The target was a MORN repeat variant from Hymenobacteraceae.

Target sequence: MVKVYKAGLLLILVLLSFQSMAVEWPWKWNKVGKRGDRHGKWREYYSHKPEQLMYVGRFNHGKERGTWKTYSPDGKLERVERYKPAKKKVLTTFYHPNGKVSHQGIAYLFEENGYLKYQWHGDWQYYDSTGTWRGWKSFNKGKALSAEPILTKKEGGK

Starting minibinder sequence: MEVTVKAEAGGFAVEIESVEERDDGVVVRLRITDPDGDEEEHVERIPYEKLGEKREYRVDALVRVPSPDGGSDIIPKVRLTVRPR

Structure prediction before any mutation:
């Protein structure tokens, strides 16, 4: 009885170890299928700062899905993209270095003339580094509907 | 491994930053410079089954480079030639 009990306890400890390792196991990242398509959890690190995450997200059949995050070399979040592949749409947010939203809007992702295009569409909202809304700029198929940014000089700083 | 690169979109500079041989394939890191001088890093992972016994292997990589004025990102097609030494 004592030996069986000790063996059962050892098995439980080993299983808990494997469960923890399987969740954090590196070989579950950056999988490439037989056709060269990317799938599953995906992350990349900077060459000259290998401890710093460059971007992270997921692929499905070689296409981005879900939330993707992109970081600067000093670890600041630069961009968040929420991919809606069924609608060929990406909800895109850019950040100031201090972590506040810089600008955000919608983009369409599609293939044209052998190139993949990521085109801003509709009204994009712009904020200064204090988080204050400063205006918007409209895009149609990646082309601004105005020759100049709608963002203007500080109103109080006239 | 010897790796060479050719970009198909004009105005972009594409350079090989590093080549890493791993147990499951080759990792090629590219430095992409747009016409305004802004840099992006792209990582291409090439399984050994794609390299096989061939002296030359070609991969068309799609690299995202933000437009300096906003509005669109043009993703140039990058061609890698990878061969064993």
């Amino acid at each position: 009885m004592v030996k069986v009990y000790k063996a059962g306890l050892l098995l439980i400890l080993v299983l808990l170890s494997f469960q923890s390792m399987a969740v954090e196991w590196p070989w579950k990242w950056n999988k490439v299928g037989k056709r060269g398509d990317r799938h599953g959890k995906w992350r990349e690190y900077y060459s000259h700062k290998p401890e710093q995450l460059m971007y992270v997200g997921r692929f499905n059949h070689g296409k981005e899905r879900g939330t993707w995050k992109t970081y600067s070399p000093d670890g600041k979040l630069e961009r968040v993209e929420r991919y809606k592949p069924a609608k060929k749409k990406v909800l895109t947010t850019f950040y100031h270095p201090n972590g506040k939203v810089s600008h955000q809007g919608i983009a369409y992702l599609f293939e044209e003339n052998g190139y993949l295009k990521y085109q801003w569409h509709g009204d994009w909202q712009y904020y200064d580094s204090t988080g204050t809304w400063r205006g918007w700029k409209s895009f149609n198929k990646g082309k601004a509907l105005s020759a100049e940014p709608i963002l203007t000089k500080k109103e109080g700083g006239k | 491994m010897e790796v060479t690169v050719k970009a198909e979109a004009g105005g972009f500079a594409v350079e090989i930053e590093s080549v890493e041989e791993r147990d499951d394939g080759v990792v090629v890191r590219l430095r992409i410079t747009d016409p305004d001088g802004d840099e992006e890093e792209h990582v291409e992972r090439i399984p050994y089954e794609k390299l096989g016994e061939k002296r030359e292997y070609r991969v068309d990589a799609l690299v995202r480079v933000p437009s300096p004025d906003g509005g669109s990102d043009i993703i140039p097609k990058v061609r890698l030639t990878v061969r064993p030494r």

All structures and effects described here were computed, with each effect coming from a comparison of predicted interfaces, and none was measured.

The first mutant, Lys50Gln, was a poorer predicted binder than the starting design, our initial reference. The substitution removed a positive charge from a binder loop while keeping a long, polar side chain. Neither design could be placed on the target with confidence, so no contact could be blamed.

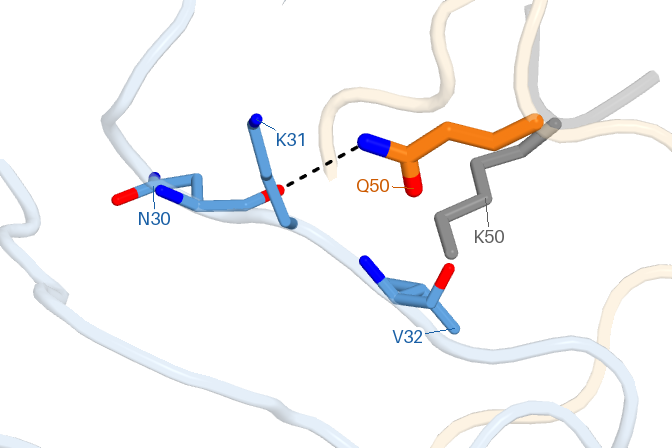
Lys50Gln near target Asn30, Lys31 and Val32, with the old binder laid onto the new pose, the old side chain in gray, the new one in orange and target residues in blue. In every panel, a dashed line is a polar contact in that particular model; the text follows the consensus of the predictions, so the two can differ.

His42Lys+Val59Gln was predicted to be deleterious. It put a positive charge on the binder's fourth strand and replaced a strand-favoring, hydrophobic valine on the fifth with a polar residue. The binding mode stayed uncertain, and the effects of the two substitutions could not be separated.

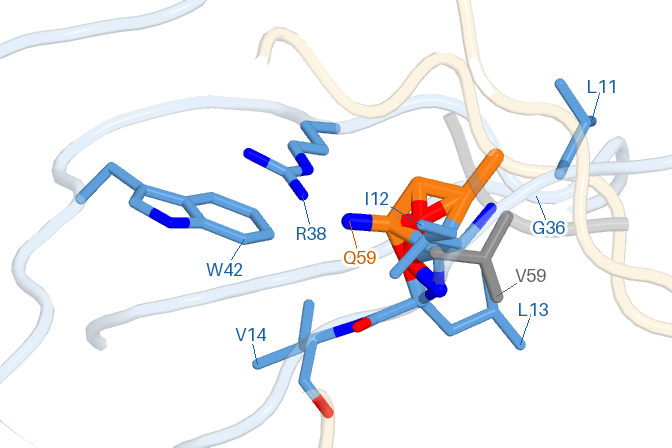
Val59Gln, with the old binder overlaid on the new pose, beside target residues including Leu13, Gly36, Arg38 and Trp42.

For Glu41Asn+Gly70Val, the predicted effect was negative. The binder's fourth strand lost a charge, and a loop glycine became a branched residue. Valine allows fewer backbone shapes than glycine and might have strained the loop, but there was no reliable model of the complex to support that inference.

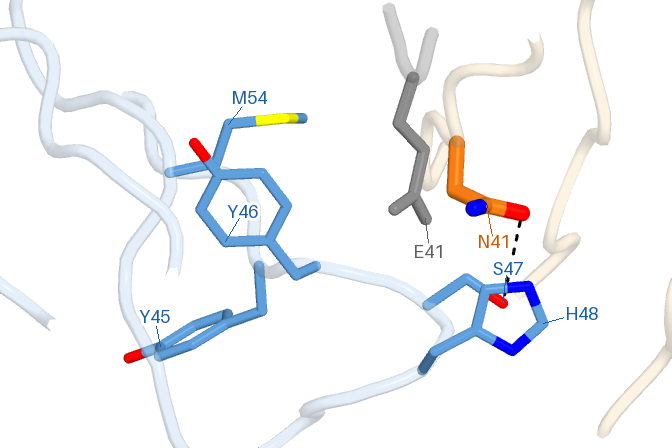
Glu41Asn with target Tyr45, Tyr46, Ser47, His48 and Met54.

Glu41Val+Pro76Ile also gave a predicted loss against the reference. Both new side chains were hydrophobic, and the second replaced a proline that restricted the backbone of a binder loop. Adding nonpolar surface at these sites did not give the binder a defined place on the target.

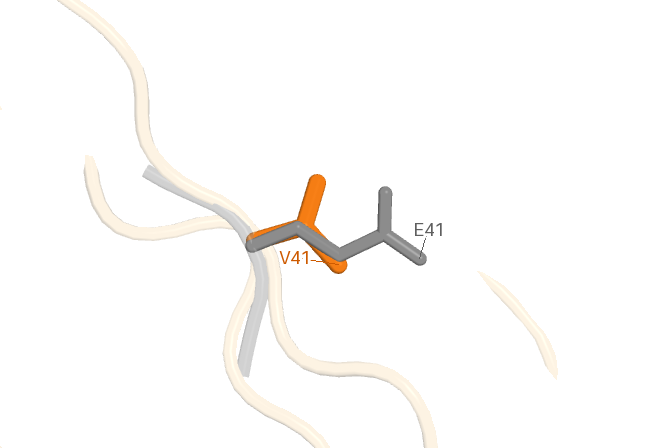
Glu41Val, with the old binder superimposed on the new pose and no target residue near enough to draw.

Arg64Lys+Gly70Asp was expected to be a weaker binder. Both substitutions lay in loops: lysine kept the positive charge but had fewer hydrogen-bond donors than arginine, and aspartate added a negative charge. Gly70 had now been replaced in two losing mutants, though always with a partner substitution and without a trustworthy pose, so a need for glycine remained a guess.

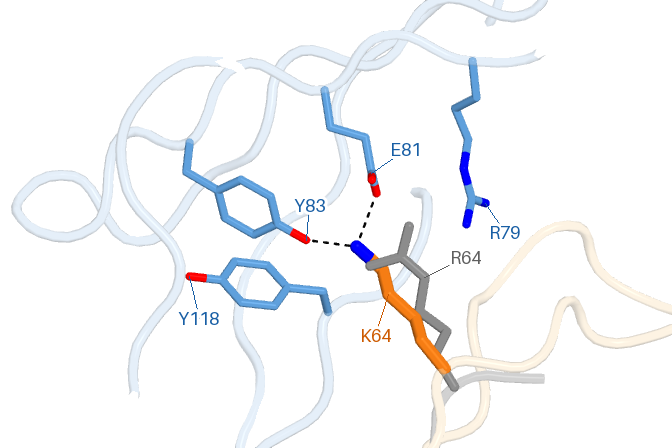
Arg64Lys alongside target Arg79, Glu81, Tyr83 and Tyr118.

Gly71Ser+Lys77Asp was a poorer predicted binder as well. It gave another loop glycine a small polar side chain and reversed a charge on the binder's seventh strand. Lost flexibility or altered charge could have mattered, but the unresolved interface offered no way to tell.

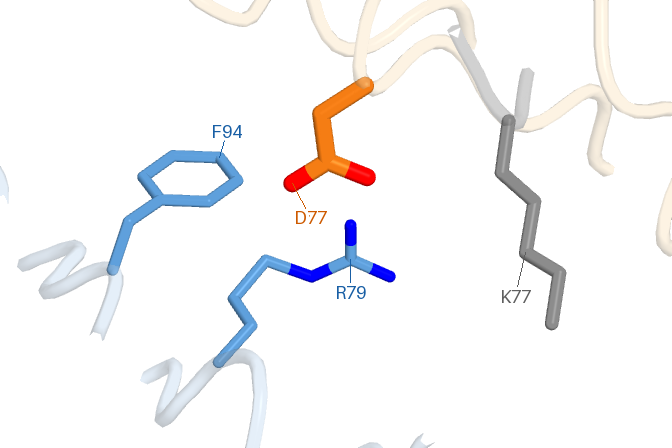
Lys77Asp near target Arg79 and Phe94, with the old binder laid over the new pose.

Glu49Leu was predicted to be deleterious. Here an acidic residue in a binder loop became hydrophobic. Leucine generally helps when it has a nonpolar surface to lie against, and with the binder's placement still in doubt, no such partner could be identified.

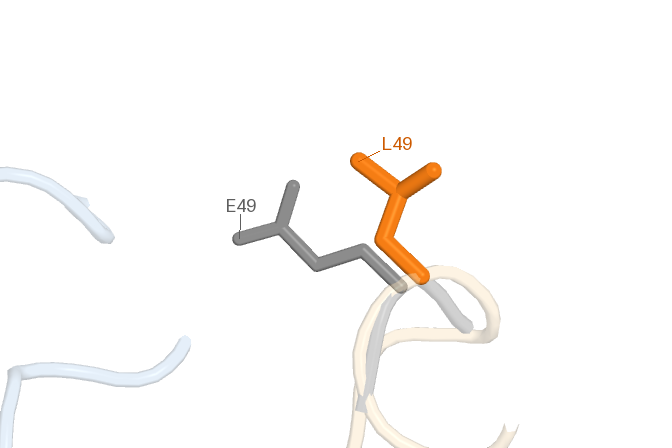
Glu49Leu, with the old binder overlaid on the new pose and no target residue within drawing range.

Ile75Leu brought a predicted loss. This substitution on the binder's sixth strand preserved size and hydrophobicity and only moved the branch point of the side chain. Isoleucine tends to suit strands better than leucine, which was a possible reason, although neither version yielded dependable contacts.

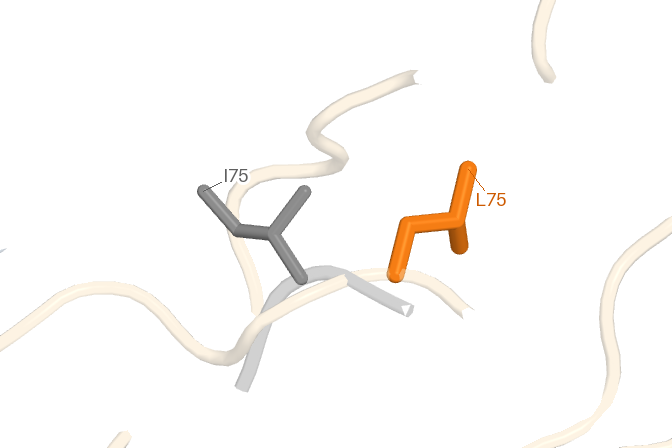
Ile75Leu, with the old binder superimposed on the new pose and no target residue close enough to show.

The predicted effect of Glu17Arg was negative. It exchanged an acidic side chain for a longer, basic one on the binder's second strand. The complex was poorly defined before and after, so contacts did not explain the result.

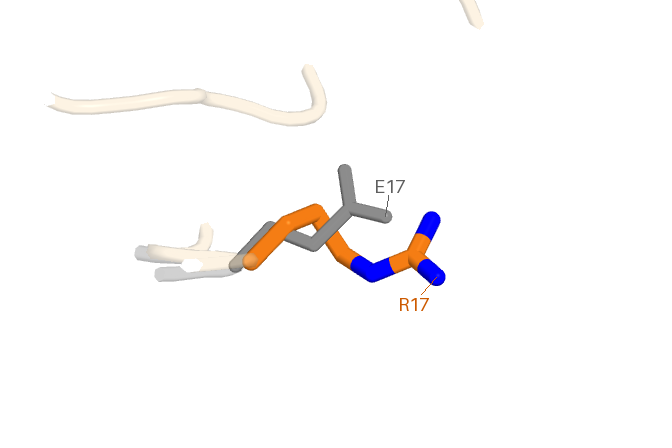
Glu17Arg, with the old binder laid onto the new pose and no target residue nearby to draw.

Glu17Asp+Pro47Asn was expected to be a weaker binder than the reference. This time binder position 17 kept its charge on a shorter side chain, while a proline in the fourth strand became a more flexible, polar residue. No convincing pose emerged, and the loss could have come from either substitution.

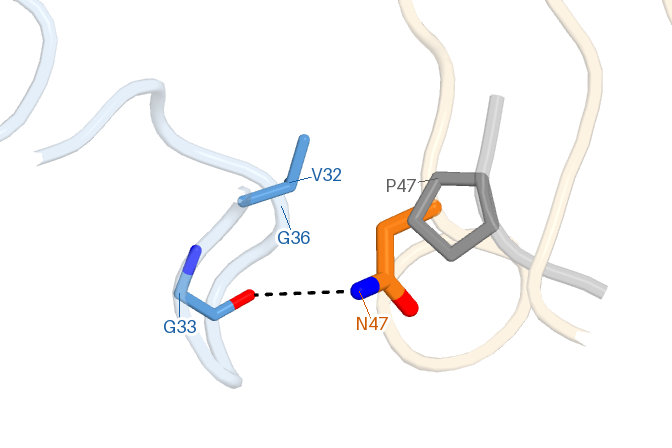
Pro47Asn with target Val32, Gly33 and Gly36.

Glu41Asp+Glu49Asp was predicted to be deleterious. It shortened two acidic side chains, one on the binder's fourth strand and one in a loop, without changing the net charge. Every mutant involving either glutamate had fared worse, but these comparisons between uncertain complexes were thin evidence that the target needed them. The starting design remained the reference.

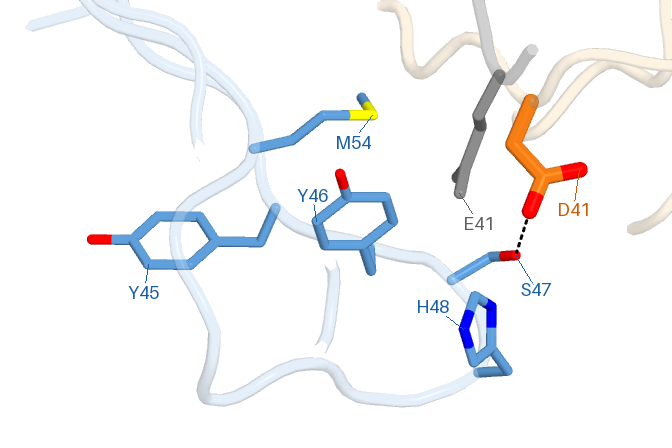
Glu41Asp beside target Tyr45, Tyr46, Ser47, His48 and Met54.

Glu40Ala+Ile74Ala was expected to be a stronger binder, and it became the reference. With these two side chains trimmed, the binder took up a pose whose contacts could be read. Ala40, on the fourth strand, had no consistent partner on the target, and Ala74, on the sixth, only grazed target Leu116.

Such sparse contacts hardly explained the gain. One inference was that removing bulk at position 74 let the sixth strand approach the target, since the neighboring binder Asp73 now formed a backbone hydrogen bond with target Tyr118. Removing the charge at position 40 could also have helped, and neither substitution was tested alone.

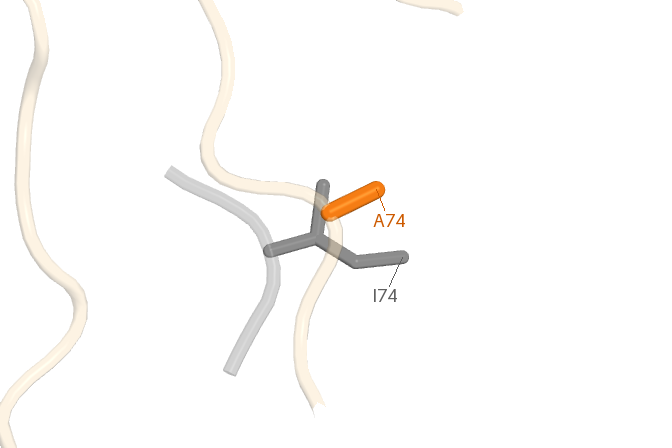
Ile74Ala, with no target residue close enough to be drawn.

Leu51Ile, added to that reference, was predicted to be beneficial and was carried forward. Neither leucine nor isoleucine made lasting contact with the target from this binder loop. Any benefit was presumably indirect, perhaps through the shape of the loop or the binder's own packing.

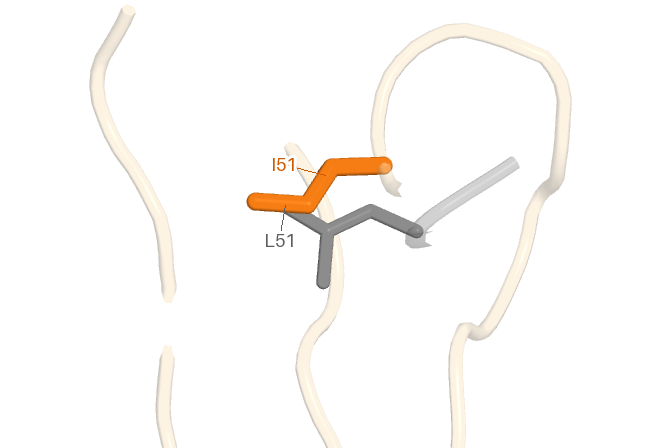
Leu51Ile, with no target residue within drawing range.

Asp73Val produced a large predicted loss and was discarded. In the reference, Asp73 on the binder's sixth strand had rested against target Tyr118 and made a backbone-to-backbone hydrogen bond with it. With valine there, the binder could no longer be placed reliably.

Valine could in principle have made the same backbone bond, and it usually suits strands, so the result pointed to the side chain. The aspartate's charge or shape may have helped hold this strand in position against the target, though the contacts did not reveal which.

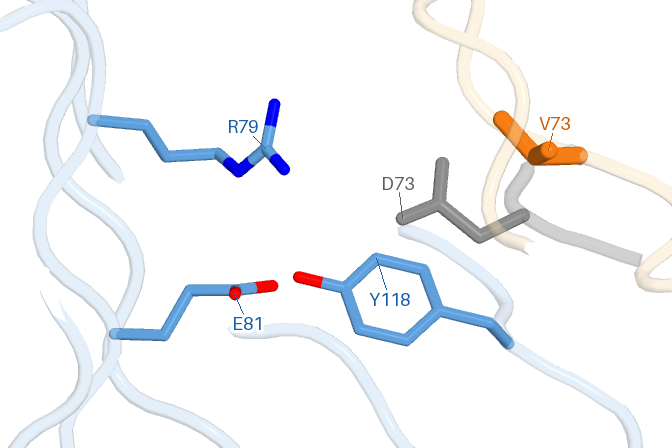
Asp73Val near target Arg79, Glu81 and Tyr118.

Asp60Asn was a far better predicted binder and became the reference. Asp60, on the binder's fifth strand, had made no persistent contact with the target. Asn60 engaged a target loop, hydrogen bonding to the backbone of Arg35 and to Asp37. It also lay against target Gly36, to which it was hydrogen bonded backbone to backbone. Nearby, binder Tyr57 gained a contact with target Val32.

The chemistry suggested a reason. Aspartate and asparagine are almost the same size, but aspartate would be repelled by target Asp37 and normally has no side-chain hydrogen to donate. The neutral amide removed that conflict and supplied a donor, plausibly letting the strand settle against the loop.

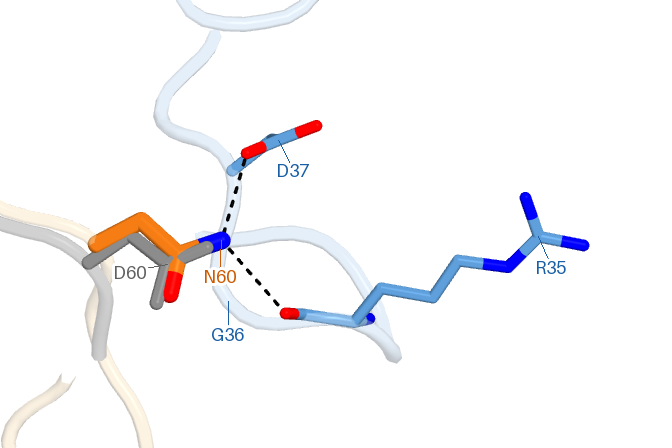
Asp60Asn with target Arg35, Gly36 and Asp37, the old binder laid onto the new pose.

The best design overall was therefore Glu40Ala+Leu51Ile+Asp60Asn+Ile74Ala. It was expected to be a much stronger binder than the starting design, and its interface was modelled with confidence.

Final sequence: MEVTVKAEAGGFAVEIESVEERDDGVVVRLRITDPDGDEAEHVERIPYEKIGEKREYRVNALVRVPSPDGGSDAIPKVRLTVRPR

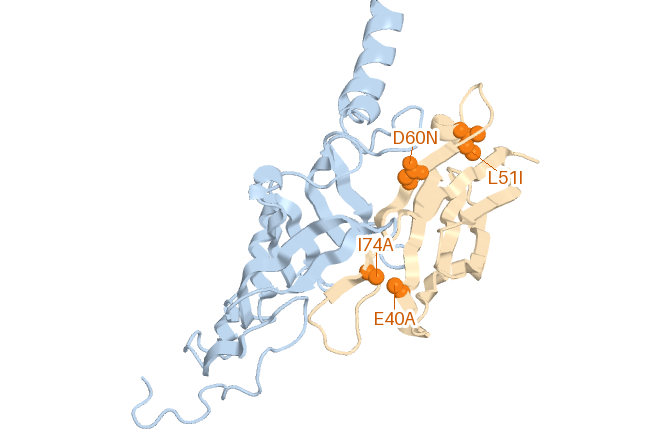
The whole final complex, with the target in pale blue, the binder in pale orange and the side chains that differ from the start as orange spheres.

What the predictions favored, in the end, was a binder that held two main regions of this target. The first was the target strand from Tyr115 to Trp120, where binder Gly71, Asp73 and Ile75 made backbone hydrogen bonds with Trp120, Tyr118 and Leu116, respectively. Side-chain packing reinforced this pairing, with binder Ser72 against Gln119, Ile75 against Leu116, and both Ala74 and Phe12 against Tyr115. The preferred residues here were aspartate at 73, hydrophobic isoleucine at 75 and possibly a small side chain at 74. Beside them, the long, basic binder Arg64 lay against target Tyr118, formed a salt bridge with Glu81 and hydrogen bonded to Tyr83.

The second region was the target loop from Asn30 to Arg38, where the predictions favored a neutral hydrogen-bond donor, asparagine, at binder position 60. Binder Tyr57 and Val59 supplied nonpolar surface against target Val32, and Val59 also met Arg38. Among the charged residues, binder Lys50 hydrogen bonded to the backbone of target Asn30, binder Glu44 formed a salt bridge with target Arg38, and, beyond the loop, binder Arg29 hydrogen bonded to target Ser47. These supporting roles were seen in the final model but were not tested by substitution in that design.

Two like-charge pairs remained as possible liabilities: binder Glu44 near target Glu44, and binder Arg64 near target Arg79. The clearest things to avoid, according to the predictions, were an acidic side chain at binder position 60, facing target Asp37, and valine in place of binder Asp73, against target Tyr118.